Target, an ATP-dependent DNA ligase from Streptomyces (possibly a single domain): MRETTEAIVGAVTGALAAPRSLLLGRYDERGRLQYTGRTTTLTQTASSTVAGLLAPAGPGHPWTGWSFSAGWGTRETLDVTLVRPELVVEVGADVARDAAGRWRHPARLHRPRTDLSPTDVPLLTLP

Starting binder, an 88-residue minibinder: SREEAIRELEEVFKKVLEYVKTGDLELLDEIIDSIYDITEEYGLDPKEERIFDVMEDLGDEFQKLGGKEKYVEEMERKFRERIEKVLQ

Structure prediction before any mutation:
Amino acid sequence: MRETTEAIVGAVTGALAAPRSLLLGRYDERGRLQYTGRTTTLTQTASSTVAGLLAPAGPGHPWTGWSFSAGWGTRETLDVTLVRPELVVEVGADVARDAAGRWRHPARLHRPRTDLSPTDVPLLTLP
Amino acid sequence: SREEAIRELEEVFKKVLEYVKTGDLELLDEIIDSIYDITEEYGLDPKEERIFDVMEDLGDEFQKLGGKEKYVEEMERKFRERIEKVLQ
């Protein structure tokens, strides 16, 4: 049985109406939305469900100007669309974390948590 | 069984070698999801990070060798040797 955890969707890859993966964050104690990791590619069903729950970012999004790695030894960065950081999701991520608290590997999306708000998501703490 | 898990991980490693040659990010995500499926199926969660490490280390080695077909058998042999130790 795989553990799950909560995180806030801050950006997506692919189109906002058909997201391919989710970039996830948690607030730190200073109120900054820190990037924790991304999901693997969503199923078509999950993509459709999440698309209906996202809103485009407004001005001043905390990740404006950030670059995100595609992963596994690549220098490539992801093309992302920033979204309002309001949707909470569960991911199947009992994944090792690096010194910055970021997941070492993409996580699998479990489900959206429309019953939660960002304030319900545990703060990012460093080991 | 342990041997069944090893054979499934060997199939995933073949995809790692293909990923090195193609750079296909959807293949990368398929590999990652396959590792999660296998570790869940065989109760290998405590070893999952070591499994990822072996995949990444040997994938990196294959890339440094130019991703050439002539090295595929050697890489698969190394993978089996290392993964057998991880699953001990």

The site on the target consists mostly of loops. It offers the positive charges of Arg2, Arg38, Arg104 and Arg108, the hydroxyls of Thr40 and Thr41, and the rings of Trp72, His105 and Pro106. The binder meets it mainly with helices 2 and 3.

All structures here, and every gain, loss or tie, are computed estimates rather than measurements. Each design makes substitutions in the baseline, the best binder so far, and is compared with it.

## Design 1: F52I

Problem: What follows when isoleucine replaces the binder's Phe52 in helix 3?

Solution: Predicted binding is essentially unchanged, and Phe52 stays. Both side chains rest against the target's His105, suggesting that this contact does not require an aromatic ring.

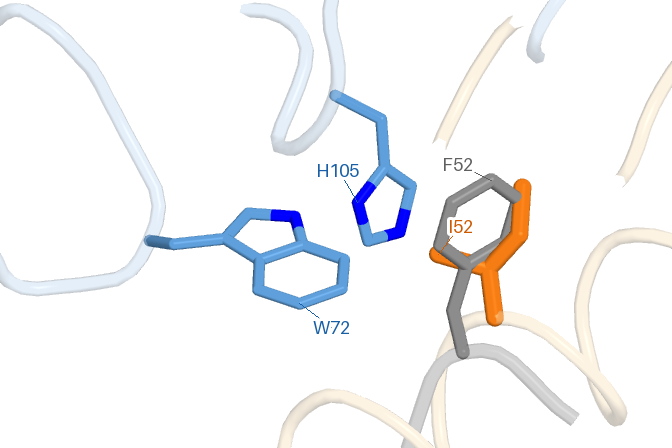
F52I, with the old side chain in gray, the new in orange, and target residues Trp72 and His105 in blue. The close-ups each come from a single predicted structure, whose polar contacts are dashed; the text goes by what most predictions agree on, which may be fewer bonds.

## Design 2: G67A

Problem: Does alanine in place of Gly67, in a binder loop, make a difference?

Solution: The two are about level by the score, so glycine remains. Neither residue makes lasting contact with the target.

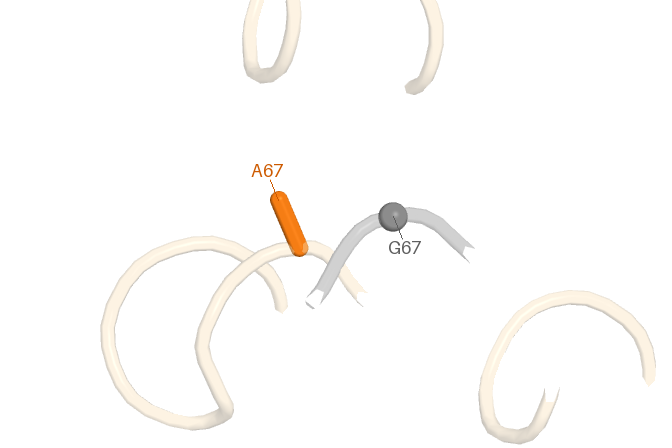
G67A, with no target residue near enough to draw.

## Design 3: G59F

Problem: How does the binder fare with phenylalanine replacing Gly59 in helix 3?

Solution: The substitution is predicted to strengthen binding and enters the baseline. Glycine has no steady target contact, whereas the new ring lies against the target's Trp72 and Gly73. The added packing probably outweighs the binder's Ile31 losing touch with Trp72.

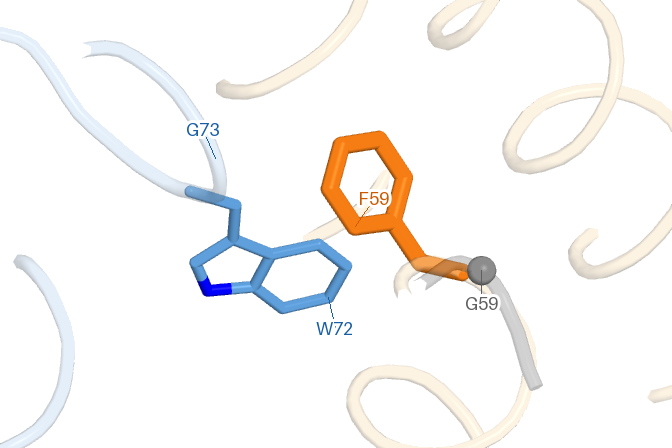
G59F beside target residues Trp72 and Gly73.

## Design 4: L25F

Problem: What is the effect of exchanging Leu25 in helix 2 for phenylalanine?

Solution: Predicted binding is reduced, and Leu25 stays. The ring keeps leucine's contact with the target's Ala70 and adds Leu78. However, the binder's Tyr19 loses its hydrogen bond to the Trp72 backbone, and its Phe59 leaves the target's Gly73. The extra bulk may shift how the binder sits.

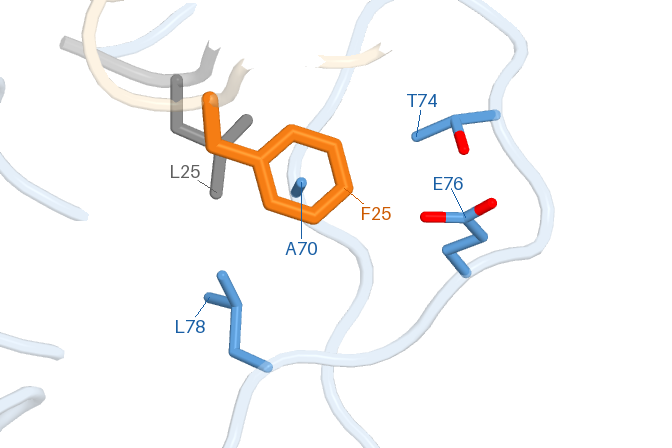
L25F with target residues Ala70, Thr74, Glu76 and Leu78.

## Design 5: D29T

Problem: What happens when Asp29 in helix 2 becomes threonine?

Solution: This is predicted to destabilize the complex greatly and is dropped. Aspartate forms a salt bridge with the target's Arg38 and hydrogen bonds with the side chain and backbone of Thr41. Neutral threonine loses these and only grazes the target's Arg20 and Thr41.

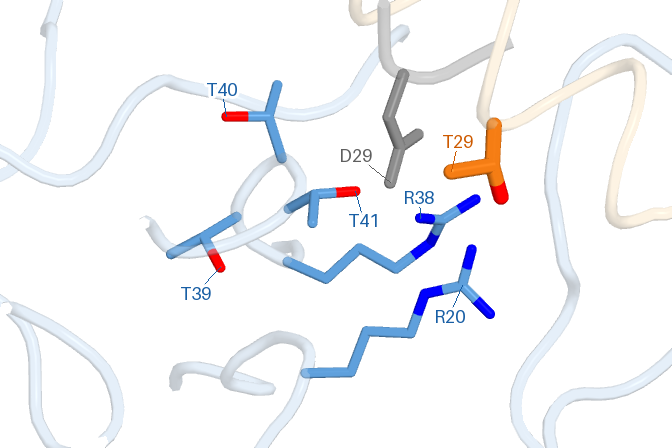
D29T with target residues including Arg20, Arg38 and Thr41.

## Design 6: L28Y and D45L

Problem: How do tyrosine for Leu28 in helix 2 and leucine for Asp45 in helix 3 perform together?

Solution: The pair is superior by the score, and both carry forward. Tyr28 keeps leucine's contacts with the target's Gly71 and Trp72 and also reaches Pro106. Leu45 settles against the target's Arg2, which aspartate only brushes. Either substitution, or both, could account for the gain.

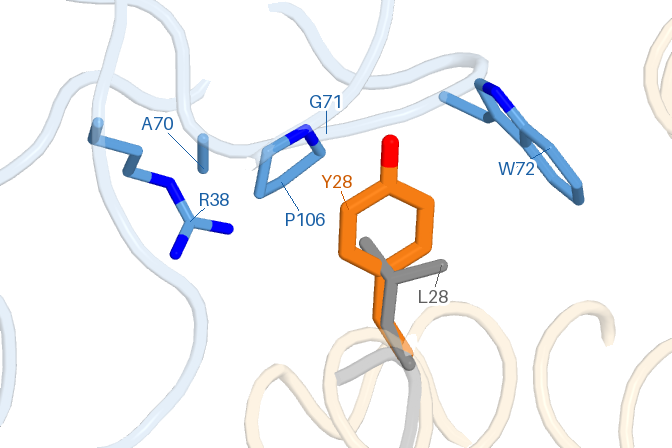
L28Y with target residues including Gly71, Trp72 and Pro106.

## Design 7: Y36L

Problem: What does leucine do in place of Tyr36 in helix 2?

Solution: Predicted binding is about the same, and Tyr36 is retained. Tyrosine touches the target's Arg2, Ala107 and Arg108 and hydrogen bonds to the Pro106 backbone. Leucine still meets both arginines, and a hydrogen bond from its backbone to Arg2 may offset what it gives up.

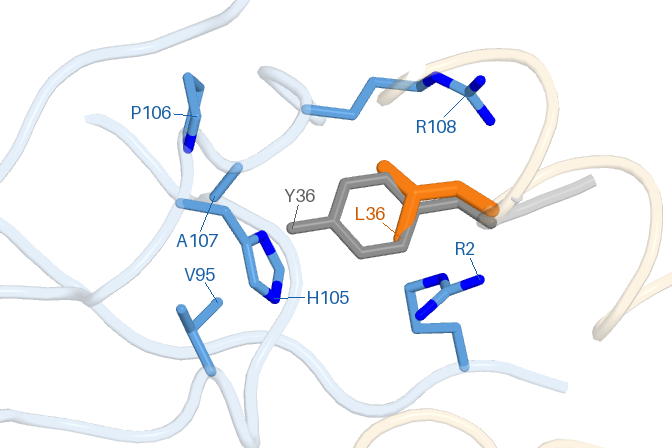
Y36L with target residues including Arg2, Pro106 and Arg108.

## Design 8: I32N

Problem: How does asparagine compare with Ile32 in helix 2?

Solution: It is predicted to weaken binding, so Ile32 stays. Isoleucine spans the target's Thr40, Trp72 and Pro106, while asparagine keeps only Pro106. A polar amide seems poorly suited to this largely nonpolar surface.

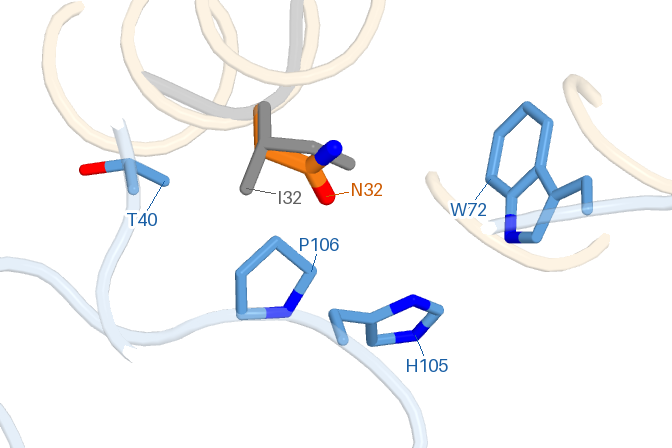
I32N with target residues Thr40, Trp72, His105 and Pro106.

## Design 9: D33N and F59A

Problem: What results from pairing asparagine for Asp33 in helix 2 with alanine for Phe59 in helix 3?

Solution: The design is inferior by the score, and neither substitution is kept. Asn33 hydrogen bonds to the target's Thr40 and Arg108 but lacks aspartate's salt bridge to the latter. Ala59 gives up the ring's contacts with the target's Trp72 and Gly73. The two effects cannot be separated here.

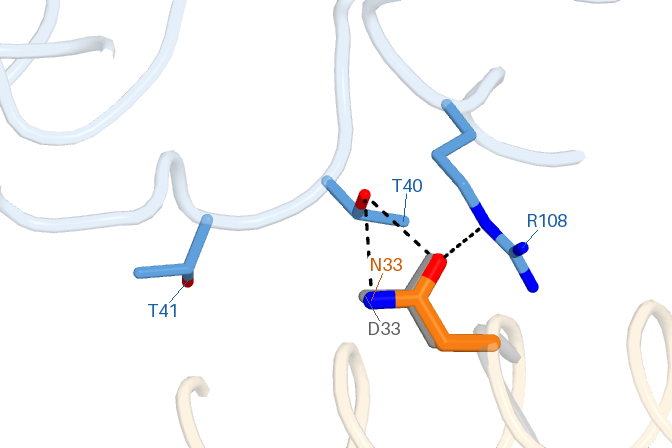
D33N with target residues Thr40, Thr41 and Arg108.

## Design 10: D33Y

Problem: What if the binder's Asp33 alone changes, to tyrosine?

Solution: Predicted binding is reduced, leaving the baseline as it is. Tyrosine lies against the target's Thr40, Pro106 and Arg108 and hydrogen bonds to the Pro106 backbone, a bond the binder's Tyr36 now loses. This apparently fails to make up for aspartate's salt bridge to Arg108 and hydrogen bond to Thr40.

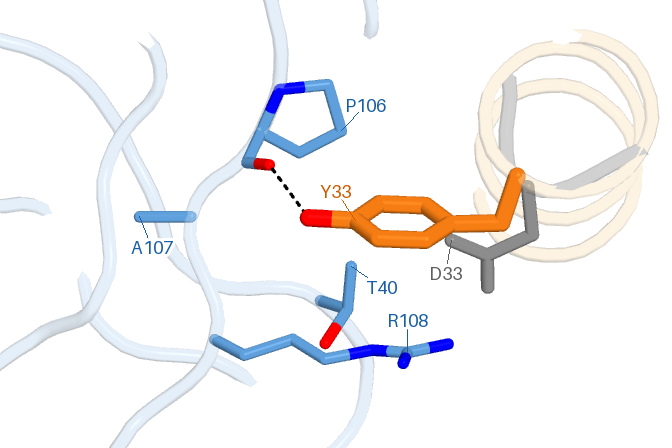
D33Y, with the old binder overlaid on the new pose, beside target residues Thr40, Pro106, Ala107 and Arg108.

## Design 11: F52N and Q63T

Problem: In helix 3, Phe52 becomes asparagine and Gln63 becomes threonine. What is the outcome?

Solution: The pair is predicted to destabilize the complex and is set aside. Phe52 contacts the target's Trp72 and His105 in this baseline, and Asn52 retains only His105. Thr63 loses glutamine's hydrogen bond to the target's Gly73 backbone. Elsewhere, the binder's Glu40 and Leu45 part from Arg2, so the cost has several possible sources.

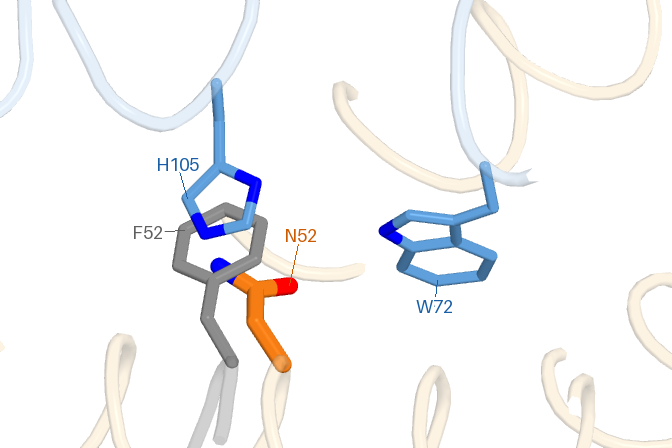
F52N with target residues Trp72 and His105.

## Design 12: F52L

Problem: How does leucine fare in place of the binder's Phe52?

Solution: It roughly ties by the score, and Phe52 remains. Leucine holds the target's His105 but not Trp72. As with isoleucine earlier, a hydrophobic contact with His105 appears sufficient.

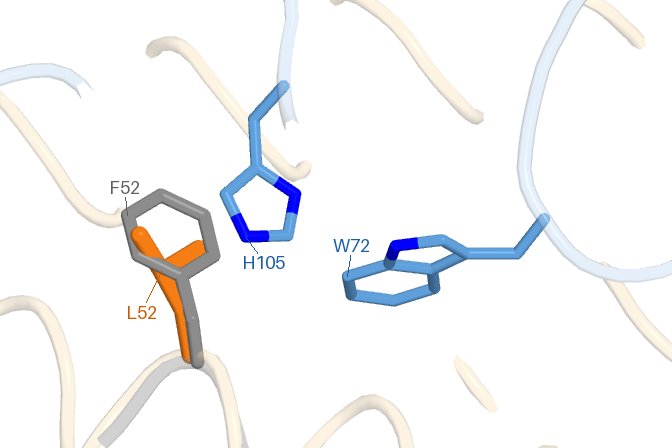
F52L with target residues Trp72 and His105.

## Design 13: Y28Q

Problem: What follows from replacing Tyr28 in helix 2 with glutamine?

Solution: Predicted binding is effectively unchanged, and Tyr28 stays. Glutamine keeps the contacts with the target's Gly71 and Trp72. It loses Pro106, but a new hydrogen bond to the Trp72 backbone may compensate.

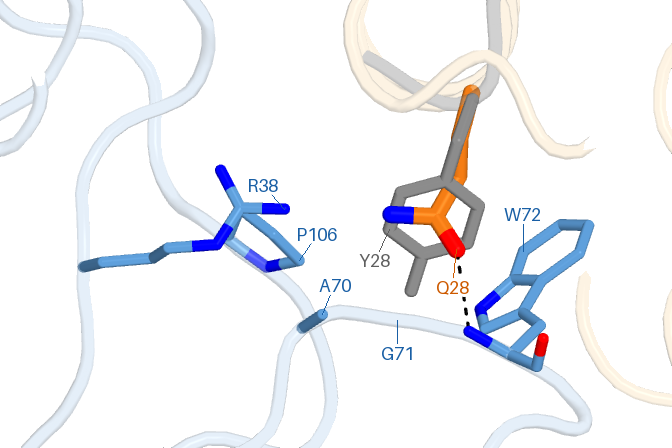
Y28Q with target residues including Gly71, Trp72 and Pro106.

## Design 14: Y28M

Problem: And what if the same tyrosine becomes methionine?

Solution: The design is comparable by the score, so the baseline stands. Methionine also covers the target's Gly71 and Trp72 without reaching Pro106, suggesting that tyrosine's Pro106 contact is dispensable.

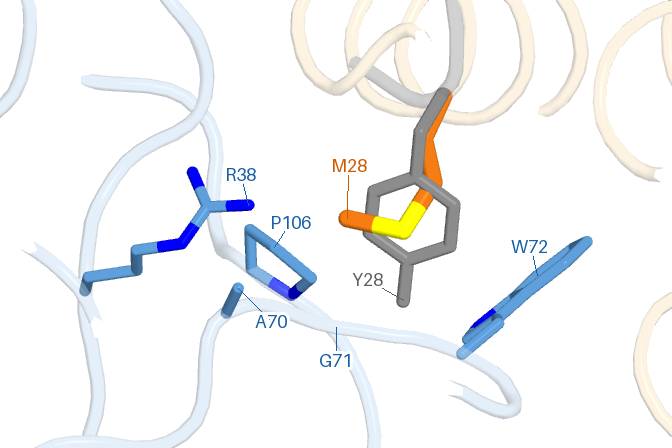
Y28M with target residues including Gly71, Trp72 and Pro106.

## Design 15: Y36W and F59I

Problem: What do tryptophan for Tyr36 in helix 2 and isoleucine for Phe59 in helix 3 do together?

Solution: They are predicted to weaken binding sharply, and both are dropped. Trp36 keeps tyrosine's packing and adds the target's Gly92, but loses the hydrogen bond to the Pro106 backbone. Ile59 touches the target's Trp72 but no longer Gly73. These modest changes do not readily explain so large a fall, and neither substitution is tested alone.

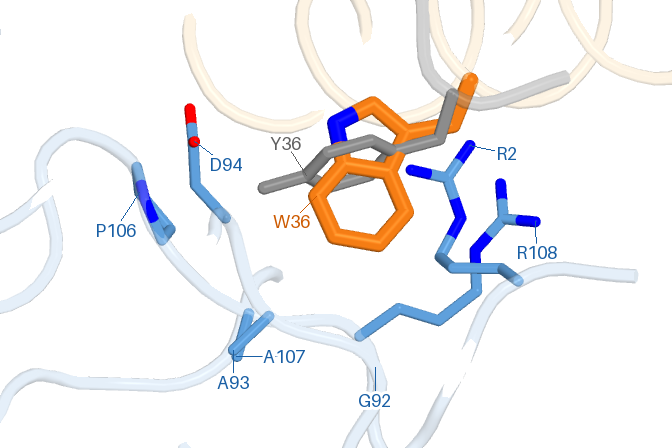
Y36W with target residues including Arg2, Gly92, Pro106 and Arg108.

## Design 16: E48Y

Problem: How does tyrosine compare with Glu48 in helix 3?

Solution: It is far inferior by the score, and Glu48 stays. Glutamate forms a salt bridge with the target's Arg2, whereas tyrosine merely skims the target's Asp94. The binder's Leu45 also loses Arg2, so the charge pair may hold that arginine in position.

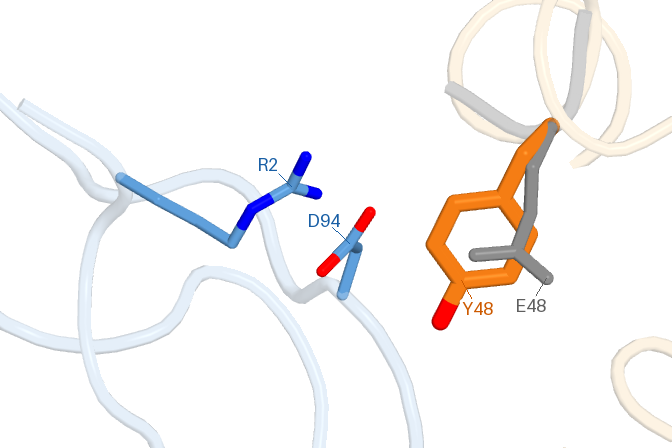
E48Y with target residues Arg2 and Asp94.

## Design 17: D33H

Problem: What is the effect of histidine in place of Asp33 in helix 2?

Solution: Predicted binding is greatly reduced, so Asp33 is retained. Histidine preserves the hydrogen bonds to the target's Thr40 and Arg108, but not the salt bridge to Arg108. Asparagine and tyrosine lose that bridge too, which points to a need for negative charge.

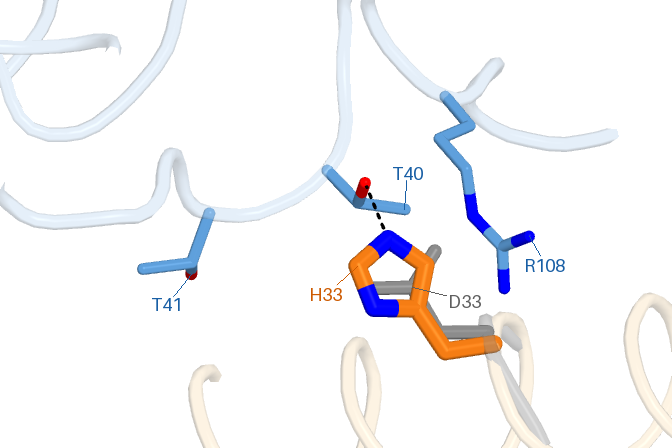
D33H with target residues Thr40, Thr41 and Arg108.

## Design 18: E56F

Problem: What happens when Glu56 in helix 3 becomes phenylalanine?

Solution: The substitution is predicted to stabilize the complex and joins the baseline. Glutamate contacts only the target's Trp72, while phenylalanine meets both Trp72 and His105, plausibly a better match for their rings. New hydrogen bonds, from the binder's Tyr28 to His105 and its Asp60 to Trp72, may also contribute.

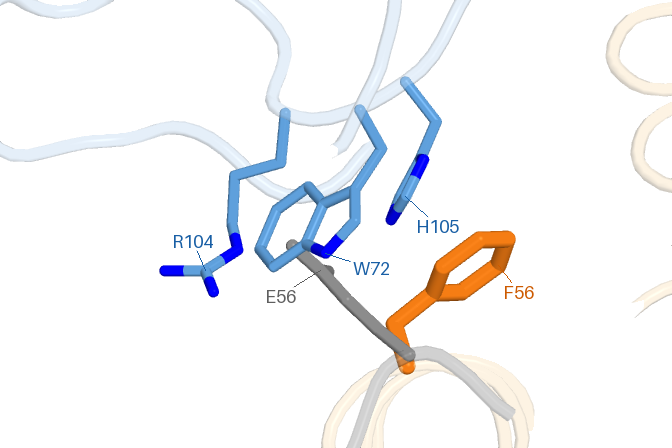
E56F with target residues Trp72, Arg104 and His105.

## Design 19: Y36D

Problem: How does the binder fare with aspartate replacing Tyr36 in helix 2?

Solution: The design is much inferior by the score, and Tyr36 stays. Aspartate gains salt bridges with the target's Arg2 and Arg108, but forfeits packing against Ala107 and Arg108 and the hydrogen bond to Pro106. The binder's Glu40 also loses its bridge to Arg2. Since leucine is tolerated here, nonpolar bulk probably matters more than another charge.

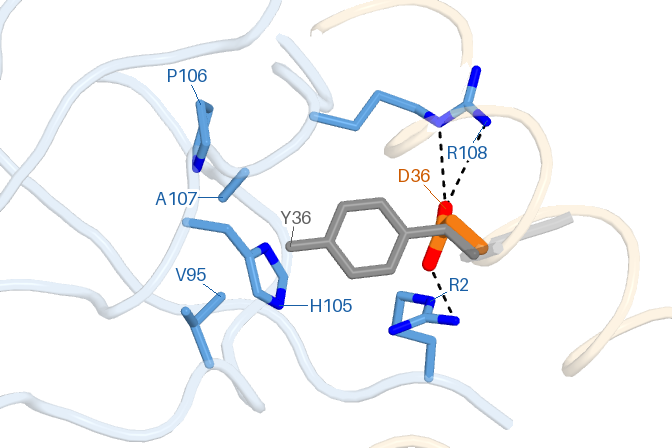
Y36D with target residues including Arg2, Pro106, Ala107 and Arg108.

## What the target wants

The best design combines L28Y, D45L, E56F and G59F, is far superior to the start by the score, and has a confidently predicted interface.

Its sequence: SREEAIRELEEVFKKVLEYVKTGDLELYDEIIDSIYDITEEYGLLPKEERIFDVMFDLFDEFQKLGGKEKYVEEMERKFRERIEKVLQ

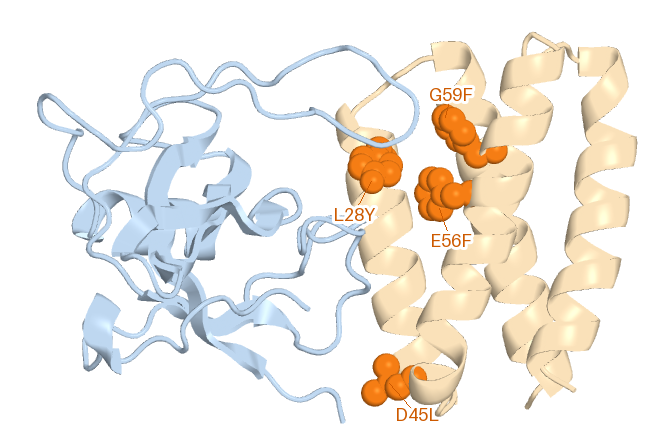
The final complex, with the target in pale blue, the binder in pale orange, and side chains that differ from the start as orange spheres.

The predictions favor acidic side chains at binder positions 29, 33 and 48, paired with the target's Arg38, Arg108 and Arg2 respectively. They also favor phenylalanines at 56 and 59 around the target's Trp72, and nonpolar isoleucine at 32. Tyr28 and Leu45 are favored as a pair, although glutamine or methionine serves about as well at 28. Position 36 accepts tyrosine or leucine, and 52 accepts phenylalanine, leucine or isoleucine.

The predictions argue against removing the charge at 29, 33 or 48, putting a polar amide at 32, enlarging Leu25 to phenylalanine, or placing aspartate at 36 simply because arginines lie nearby.